Student: The target is a Flavobacteriales lysozyme: MTISEYGLMFIRKWEGFRAKPYIDSSGMATIGYGFTFYPNGTKVTMQDKPISQREGIRIFKIIVKNYEKAVNKLIKVPISQNQFDALVSLCYNIGVGNFQKSALVSLVNKNPNSPEIANEFQKFVFANGKKLQGLVNRRADEARLYFEKTKKKVPMLIIATLVGLAGYFIYKRNKERRTK

The starting antibody Fv, with heavy and light chains each numbered sequentially, is: VH: DVQLQESGPSLVKPSQTLSLTCSVTGDLPSIVLLSWIRKFPGNRLEYMGYVLLSGSTTYNPSLKSRISITRDTSKNQYYLDLNSVTTEDTATYYCANYLFSYWGQGTLVTVSA VL: DIVLTQSPATLSVTPGNSVSLSCRASQSVGFDLHWYQQKSHESPRLLIKYIKFRDSGIPSRFRGRGRGTRFRLSINSVETEDFGMYFCQQSRSNPWTFGGGTKLEIK

Structure prediction before any mutation:
């Protein structure tokens, strides 16, 4: 699976954009939408030049693929697009290692619709031993996204097929009426 | 699907406590945050506060001294208590989830002597 | 509190025409701007979340745009079921606040 356009916006909203390098709460030099490394693998440093928001978005779209890959690897059951986007957002924020170790991954693999999954999101609200209201709010929004119902519980490929099939039937029916 | 339904008295006297219940049925995991919103005469909407699954609350500061939002997980019910009401508290009261994609039907509460 | 100012207060339109509703915030709300519709005797309905993303089941004729403090809801080819009240709402800062609304009515 790949993250949706909504999922990309969702992560950027919660990460925020910083044009200039800064030290994050863990002591890591950080820039853009929470990057500690660039796509080529080099570390962010406090001496790095500012980046534009457009460059930040370009880098973000590359870097997020690592987290898509991690979620695809670790989740062994079918999940919805909203569920995938929420898990990628959490994985992006807490890191692949913490995501992999989480009871949330085990619970999703056992039952991706388990009500307890909402509570598992709420466990990731600490930074440096402090509960942060910003993380509490993000985890609530990620859990909301995870359980959000859509009329298109049908995968995107299936939706495109159904639309194409419907168009073919309408075309075919119109042709038949004209020959009668 | 998730269904929300408000219940409680339709008439409350000034200085009393307005108490409402939001009953939740259906897909309970879709309710990760339960909010209370009210609509005054004249179509003005006011967000009152919310409670998270953890029990943590956040209130509109204008109501903080008078409002309490609580939950009973065993009954799938959420409660609004608004103390010391006046006629200014006359409104239609709604419960809703986060981002307000699910709303109850609303219940009109009149505060009158 | 972040004040959301909606204009016009009332907008009269003939079905089939397109309209644009304005919402202005007293300070930046980032992406945290949402749009609701409320018809007579109904509960509000979420239309657009996070500026531009339609909620499930919302027709594509509803489109949101904007940034920072200035936002618009567009309705292309207004249908008779679209008449009613429209509210913007911000979830950036507590307390979350709603705009005063725009009434969309038949011309």
């Amino acid at each position: 699976m790949t993250i949706s356009e909504y999922g990309l916006m969702f992560i950027r909203k919660w990460e925020g954009f910083r044009a200039k390098p800064y030290i994050d709460s863990s002591g890591m030099a950080t820039i853009g939408y929470g990057f500690t490394f660039y796509p080529n693998g080099t570390k962010v440093t406090m001496q790095d030049k500012p980046i534009s928001q457009r460059e930040g978005i370009r880098i973000f779209k590359i870097i997020v693929k690592n987290y898509e890959k991690a979620v695809n690897k670790l989740i062994k059951v079918p999940i919805s697009q909203n569920q995938f986007d929420a898990l990628v957002s959490l994985c992006y924020n807490i890191g692949v290692g913490n995501f992999q170790k989480s009871a949330l991954v085990s619970l999703v693999n056992k039952n991706p619709n388990s009500p307890e999954i909402a509570n598992e999101f709420q466990k990731f609200v600490f930074a440096n031993g402090k509960k942060l209201q910003g993380l509490v709010n993000r985890r609530a929004d990620e859990a909301r996204l995870y359980f959000e119902k859509t009329k298109k519980k049908v995968p995107m490929l299936i939706i495109a097929t159904l639309v194409g099939l419907a168009g073919y039937f309408i075309y075919k029916r119109n042709k038949e009426r004209r020959t009668k | 699907d998730v269904q929300l339904q408000e219940s409680g008295p339709s008439l409350v006297k000034p200085s009393q406590t307005l108490s409402l219940t939001c009953s939740v049925t259906g897909d309970l995991p879709s309710i990760v945050l339960l909010s209370w919103i009210r609509k005054f005469p004249g179509n003005r909407l006011e967000y009152m506060g919310y409670v998270l699954l953890s029990g943590s609350t956040t209130y509109n500061p204008s109501l903080k001294s008078r409002i309490s939002i609580t939950r009973d997980t065993s009954k799938n019910q959420y409660y609004l208590d608004l103390n010391s009401v006046t006629t200014e508290d006359t409104a239609t009261y709604y419960c809703a989830n986060y981002l307000f994609s699910y709303w109850g039907q609303g219940t009109l509460v009149t505060v009158s002597a | 509190d972040i004040v959301l100012t909606q204009s016009p207060a009332t907008l009269s339109v003939t079905p089939g025409n397109s309209v644009s509703l304005s919402c202005r915030a007293s300070q930046s709300v980032g992406f945290d701007l949402h749009w609701y519709q409320q018809k007579s005797h109904e509960s509000p309905r979420l239309l657009i979340k996070y500026i531009k993303f339609r909620d499930s089941g919302i027709p594509s004729r509803f489109r949101g745009r904007g940034r920072g403090t200035r936002f618009r809801l567009s309705i292309n080819s207004v249908e008779t079921e679209d008449f009613g009240m429209y509210f913007c709402q911000q979830s950036r800062s507590n307390p979350w606040t709603f705009g005063g609304g725009t009434k969309l009515e038949i011309k």

Tutor: Every structure and every effect on binding here comes from computation, not experiment.

Student: Does light F31Y+K49R bind worse than our reference, the starting design?

Tutor: Yes, it is predicted to. Light Lys49 touches the target's Tyr6 and forms a salt bridge with its Glu148. Arginine loses both and lies against the target's like-charged Arg144. As the pose shifts, light Tyr31 keeps target Lys13 but loses Met9.

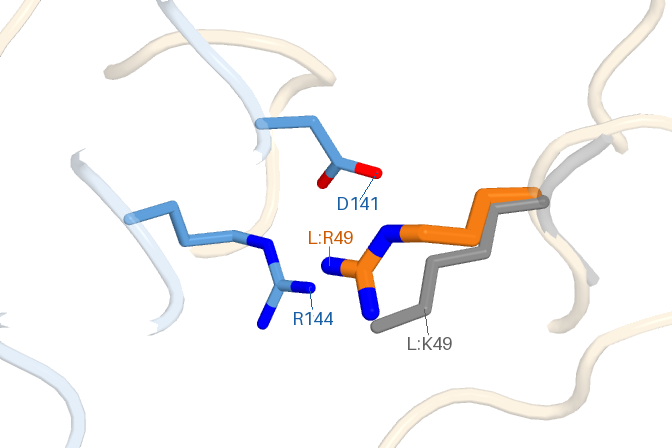
Light K49R near target Asp141 and Arg144, with the old side chain gray, the new one orange and target residues blue. Only one of the repeated predictions is pictured each time, with dashes for its possible hydrogen bonds; the text counts only contacts that most of the models share.

Student: How would you characterise heavy L52F+Y98D?

Tutor: Unfavourable: predicted binding suffers. Heavy Phe52 settles against target Ala140, which leucine only grazes. Heavy Tyr98 rests on target Asp141 and Arg144; aspartate gains a salt bridge to the arginine but sits near Asp141, where repulsion may offset that gain.

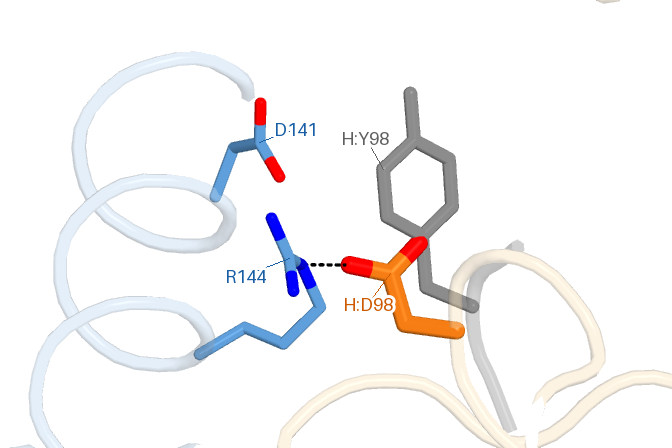
Heavy Y98D beside target Asp141 and Arg144.

Student: Is binding gained or reduced with heavy L99Y+Y102F?

Tutor: Reduced, in the model. Heavy Tyr99 keeps leucine's contact with target Arg144 and adds a hydrogen bond to Asp141, while heavy position 102 makes no steady contact either way. The pose shifts, but the contacts don't explain the loss.

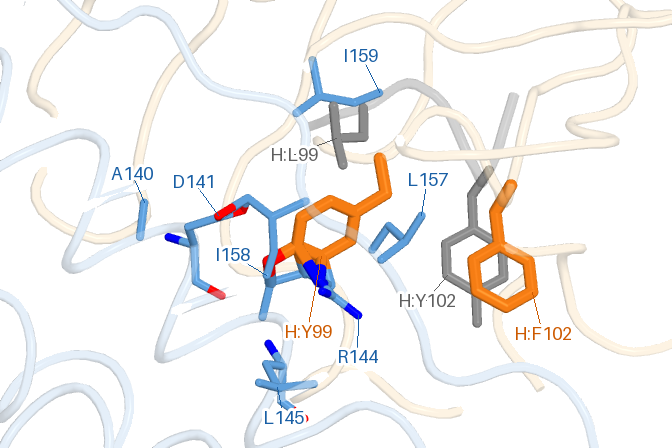
Heavy L99Y+Y102F with target residues including Ala140, Asp141 and Arg144.

Student: Real talk, is heavy V32D + light F31K bad news?

Tutor: Yes, predicted binding suffers greatly, and no reliable pose emerges. Heavy Val32 normally lies against target Ala143 and Arg144, and light Phe31 against target Met9 and Lys13. Charged groups may be poor substitutes for that nonpolar packing.

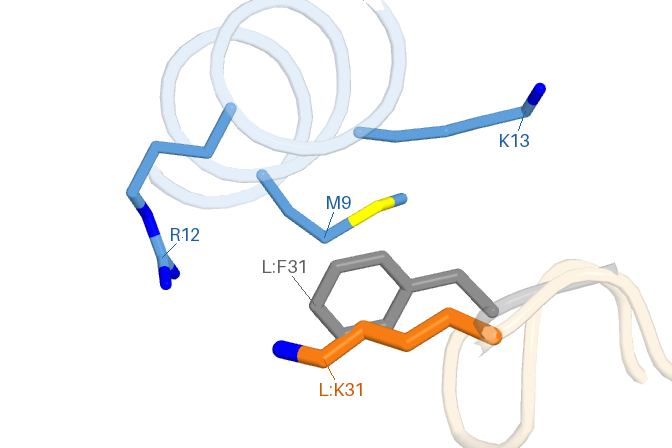
Light F31K laid onto the reference pose, near target Met9, Arg12 and Lys13.

Student: Quick check on heavy L99I: gain, loss, or wash?

Tutor: A predicted loss. Both side chains touch target Arg144, but the pose shifts and light Tyr50 loses target Met9. Branching nearer the backbone may fit less well in this version of the loop.

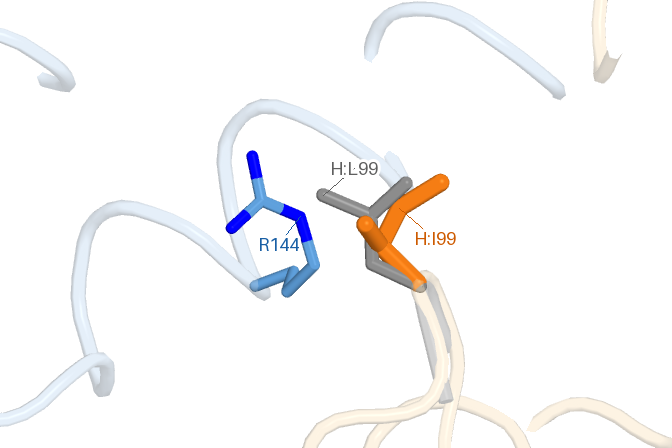
Heavy L99I beside target Arg144.

Student: Is light K49I+Y50W worse than the reference?

Tutor: Yes, far worse by prediction, with no dependable pose. Isoleucine cannot keep light Lys49's salt bridge to target Glu148. Tryptophan may also be too bulky where light Tyr50 fits against target Tyr6, Met9 and Lys13.

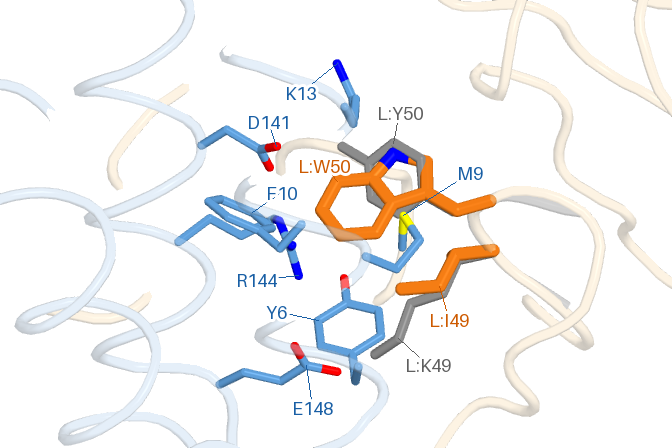
Light K49I+Y50W laid onto the reference pose, near target Tyr6, Met9, Lys13 and Glu148.

Student: Characterise the effect of heavy P29V+Y98F.

Tutor: Strongly unfavourable in the model. Heavy Val29 keeps proline's contacts with target Pro115 and Phe147. Heavy Phe98, lacking the hydroxyl, moves from target Asp141 and Arg144 to Asn137 and Ala140. Either that hydroxyl or proline's rigidity could help hold the pose.

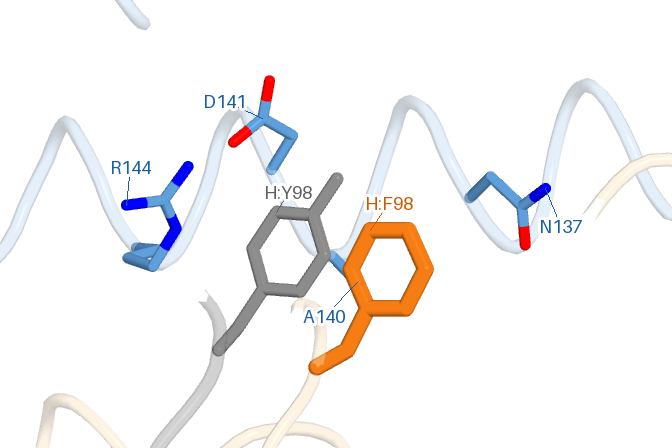
Heavy Y98F among target Asn137, Ala140, Asp141 and Arg144.

Student: Does heavy Y50D + light D32L raise or reduce binding?

Tutor: It sharply reduces predicted binding and leaves the pose uncertain. Heavy Tyr50 only brushes target Gln133 and Asn137, whereas light Asp32 forms a salt bridge with target Lys13. Leucine cannot, though either replacement could be responsible.

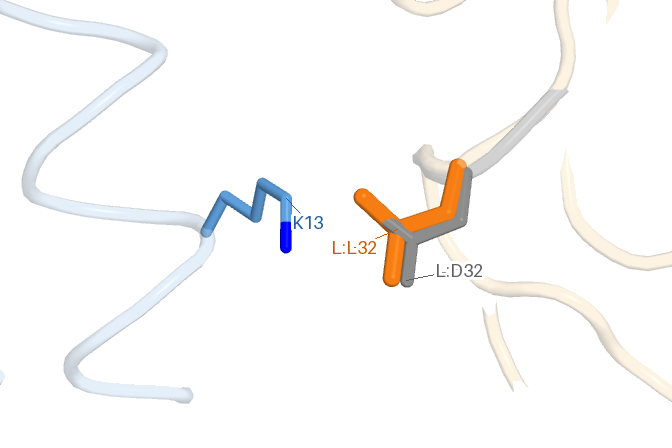
Light D32L laid onto the reference pose, beside target Lys13.

Student: Is heavy L53Y + light D32N bad news?

Tutor: No, the prediction is about neutral. Heavy Leu53 skims target Ala118 and Asn119, while tyrosine rests on Pro115 and Ala118. Light Asn32 gives up the salt bridge to target Lys13, so gains and losses may cancel in the shifted pose. Neither replacement is kept.

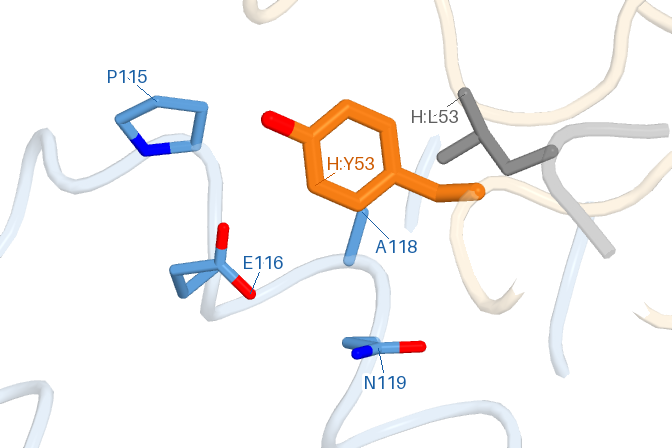
Heavy L53Y near target Pro115, Glu116, Ala118 and Asn119.

Student: Heavy D27W+L99W: gain, loss, or wash?

Tutor: A large predicted loss, without a trustworthy pose. Heavy Asp27's salt bridge to target Lys149 is removed, and tryptophan may crowd the spot where heavy Leu99 meets target Arg144.

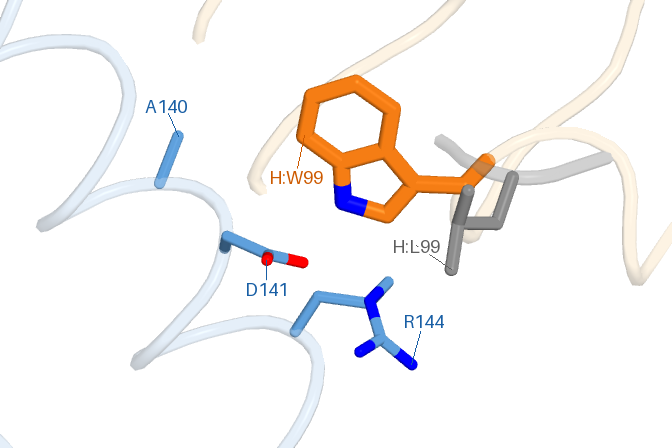
Heavy L99W laid onto the reference pose, near target Ala140, Asp141 and Arg144.

Student: Does heavy L99Y + light D32E bind worse than the reference?

Tutor: Yes, far worse in the model, and its placement is unclear. Tyrosine adds bulk where heavy Leu99 meets target Arg144. Glutamate keeps light Asp32's charge, but its extra length may spoil the pairing with target Lys13.

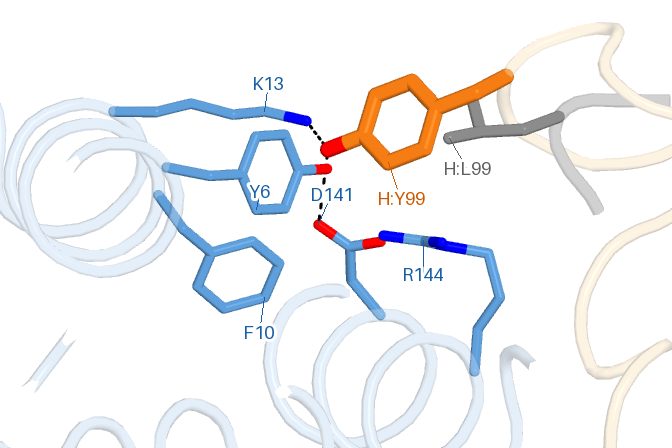
Heavy L99Y with target Tyr6, Phe10, Lys13, Asp141 and Arg144.

Student: What is the effect of heavy S30F + light F53V?

Tutor: Very unfavourable for predicted binding. Light Phe53 covers target Glu5, Tyr6 and Met9; the smaller valine reaches only Met9. Heavy Ser30 hardly meets the target, but phenylalanine takes over its Pro115 and Phe147 from heavy Pro29, apparently just trading contacts.

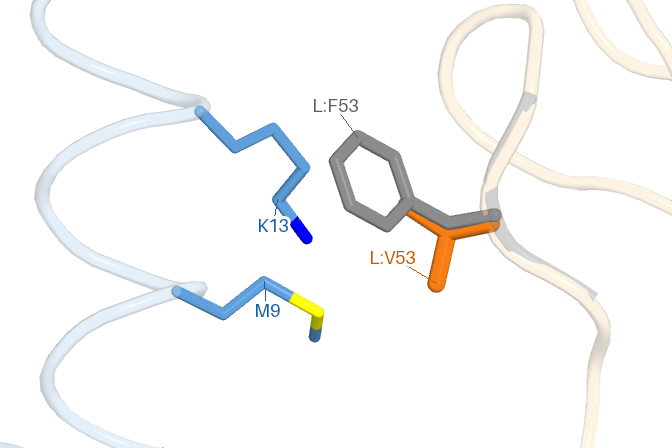
Light F53V near target Met9 and Lys13.

Student: Is binding gained or reduced with heavy S54N + light Y50F?

Tutor: Gained, by prediction, so this becomes the reference. Light Phe50 still lies against target Tyr6, Met9 and Lys13 without tyrosine's hydrogen bond to Asp141, suggesting that the ring is what matters. Heavy Asn54 just reaches target Gln122, where serine has no steady contact, and heavy Leu52 closes onto target Ala140. Neither replacement can take sole credit.

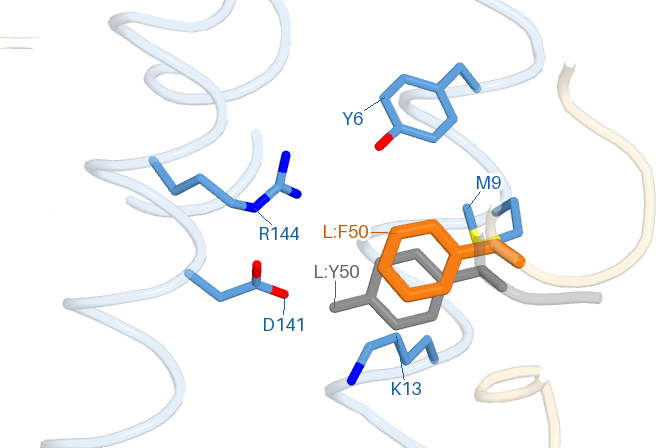
Light Y50F among target Tyr6, Met9, Lys13, Asp141 and Arg144.

Student: Frankly, is heavy S30R bad news?

Tutor: No, good news: predicted binding rises, and the reference takes it on. Serine only grazes target Phe147. Arginine lies along target Lys149 and can hydrogen-bond to Phe147's backbone, so its reach probably outweighs having a like charge nearby.

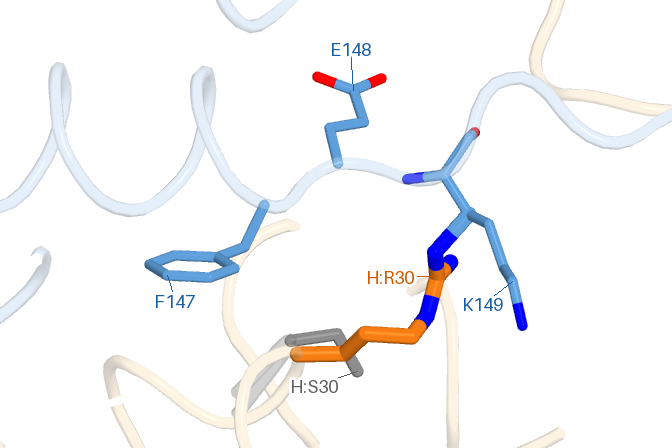
Heavy S30R beside target Phe147, Glu148 and Lys149.

Student: Quick check on light F31W+D32E: gain, loss, or wash?

Tutor: A computed loss, in a different pose. Light Phe31 spans target Met9, Arg12 and Lys13, but tryptophan keeps only Lys13. Light Glu32 abandons the salt bridge for target Trp14 and Asn137. The larger pair may not fit the original arrangement.

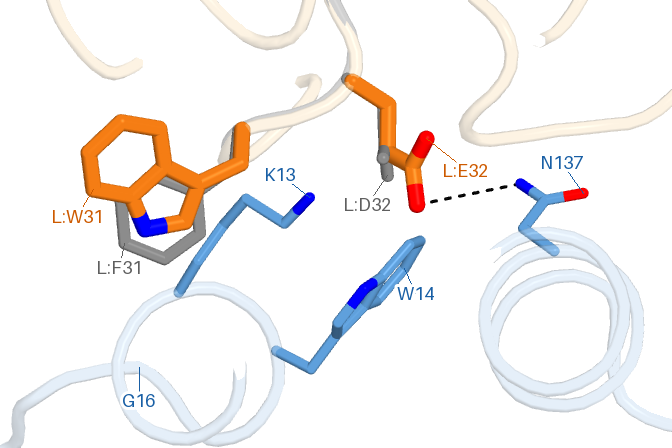
Light F31W+D32E with target Lys13, Trp14, Gly16 and Asn137.

Student: Is heavy L99I+F100G worse than the reference?

Tutor: No, it is predicted to be better, and both replacements are kept. Heavy Ile99 still touches target Arg144, which light Phe50 now reaches too. Heavy position 100 has no steady contact before or after. Since heavy L99I alone hurts the starting design, glycine may let the loop accommodate isoleucine, though the replacements kept in between could also matter.

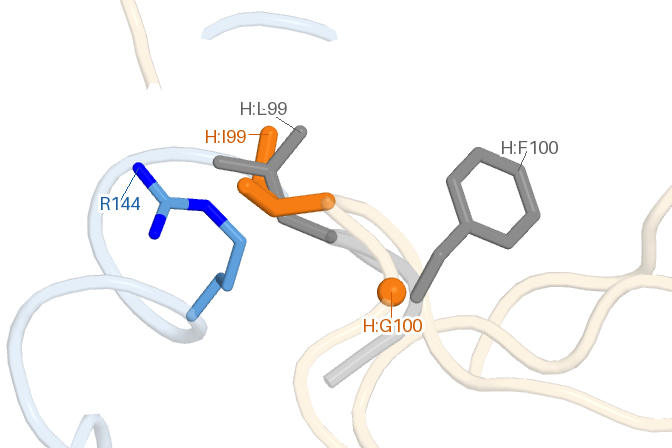
Heavy L99I+F100G near target Arg144.

Student: How would you characterise heavy R30L?

Tutor: Neutral: predicted binding is about the same, so heavy Arg30 stays. Leucine trades the backbone hydrogen bond and the target Lys149 contact for nonpolar packing against target Pro115 and Phe147, both of which heavy Pro29 loses.

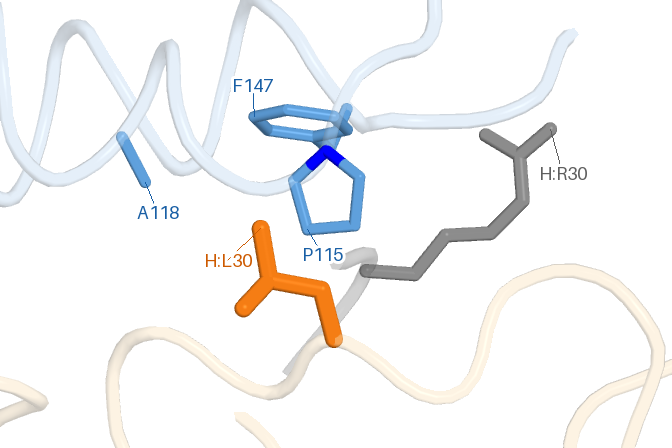
Heavy R30L near target Pro115, Ala118 and Phe147.

Student: Which design comes out best overall?

Tutor: The one carrying heavy S30R+S54N+L99I+F100G and light Y50F, predicted to bind far better than the start: VH: DVQLQESGPSLVKPSQTLSLTCSVTGDLPRIVLLSWIRKFPGNRLEYMGYVLLNGSTTYNPSLKSRISITRDTSKNQYYLDLNSVTTEDTATYYCANYIGSYWGQGTLVTVSA VL: DIVLTQSPATLSVTPGNSVSLSCRASQSVGFDLHWYQQKSHESPRLLIKFIKFRDSGIPSRFRGRGRGTRFRLSINSVETEDFGMYFCQQSRSNPWTFGGGTKLEIK

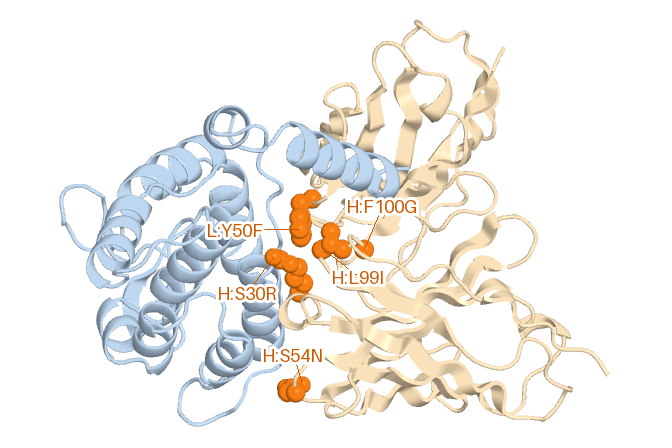
The final complex, with the target pale blue, the binder pale orange and side chains that differ from the start as orange spheres.

Student: So what does this target want from a binder?

Tutor: The predictions favour phenylalanines at light 31, 50 and 53, covering the target's helical face around Tyr6, Met9 and Lys13. Alongside them, light Asp32 pairs with target Lys13, and light Lys49 with target Glu148.

Around target Arg144, they favour heavy Val32, heavy Tyr98 and an aliphatic side chain at heavy 99, with isoleucine doing well when heavy Gly100 accompanies it. Heavy Pro29 covers target Pro115 and Phe147, while heavy 30 benefits from more reach than serine offers, with arginine and leucine comparable.

The predictions discourage new charges at heavy 32 and 98 or light 31, large rings at heavy 99, tryptophan at light 31 or 50, a small side chain at light 53, and longer salt-bridge partners even of the same charge. These warnings come from paired replacements, so each is tentative for any single position.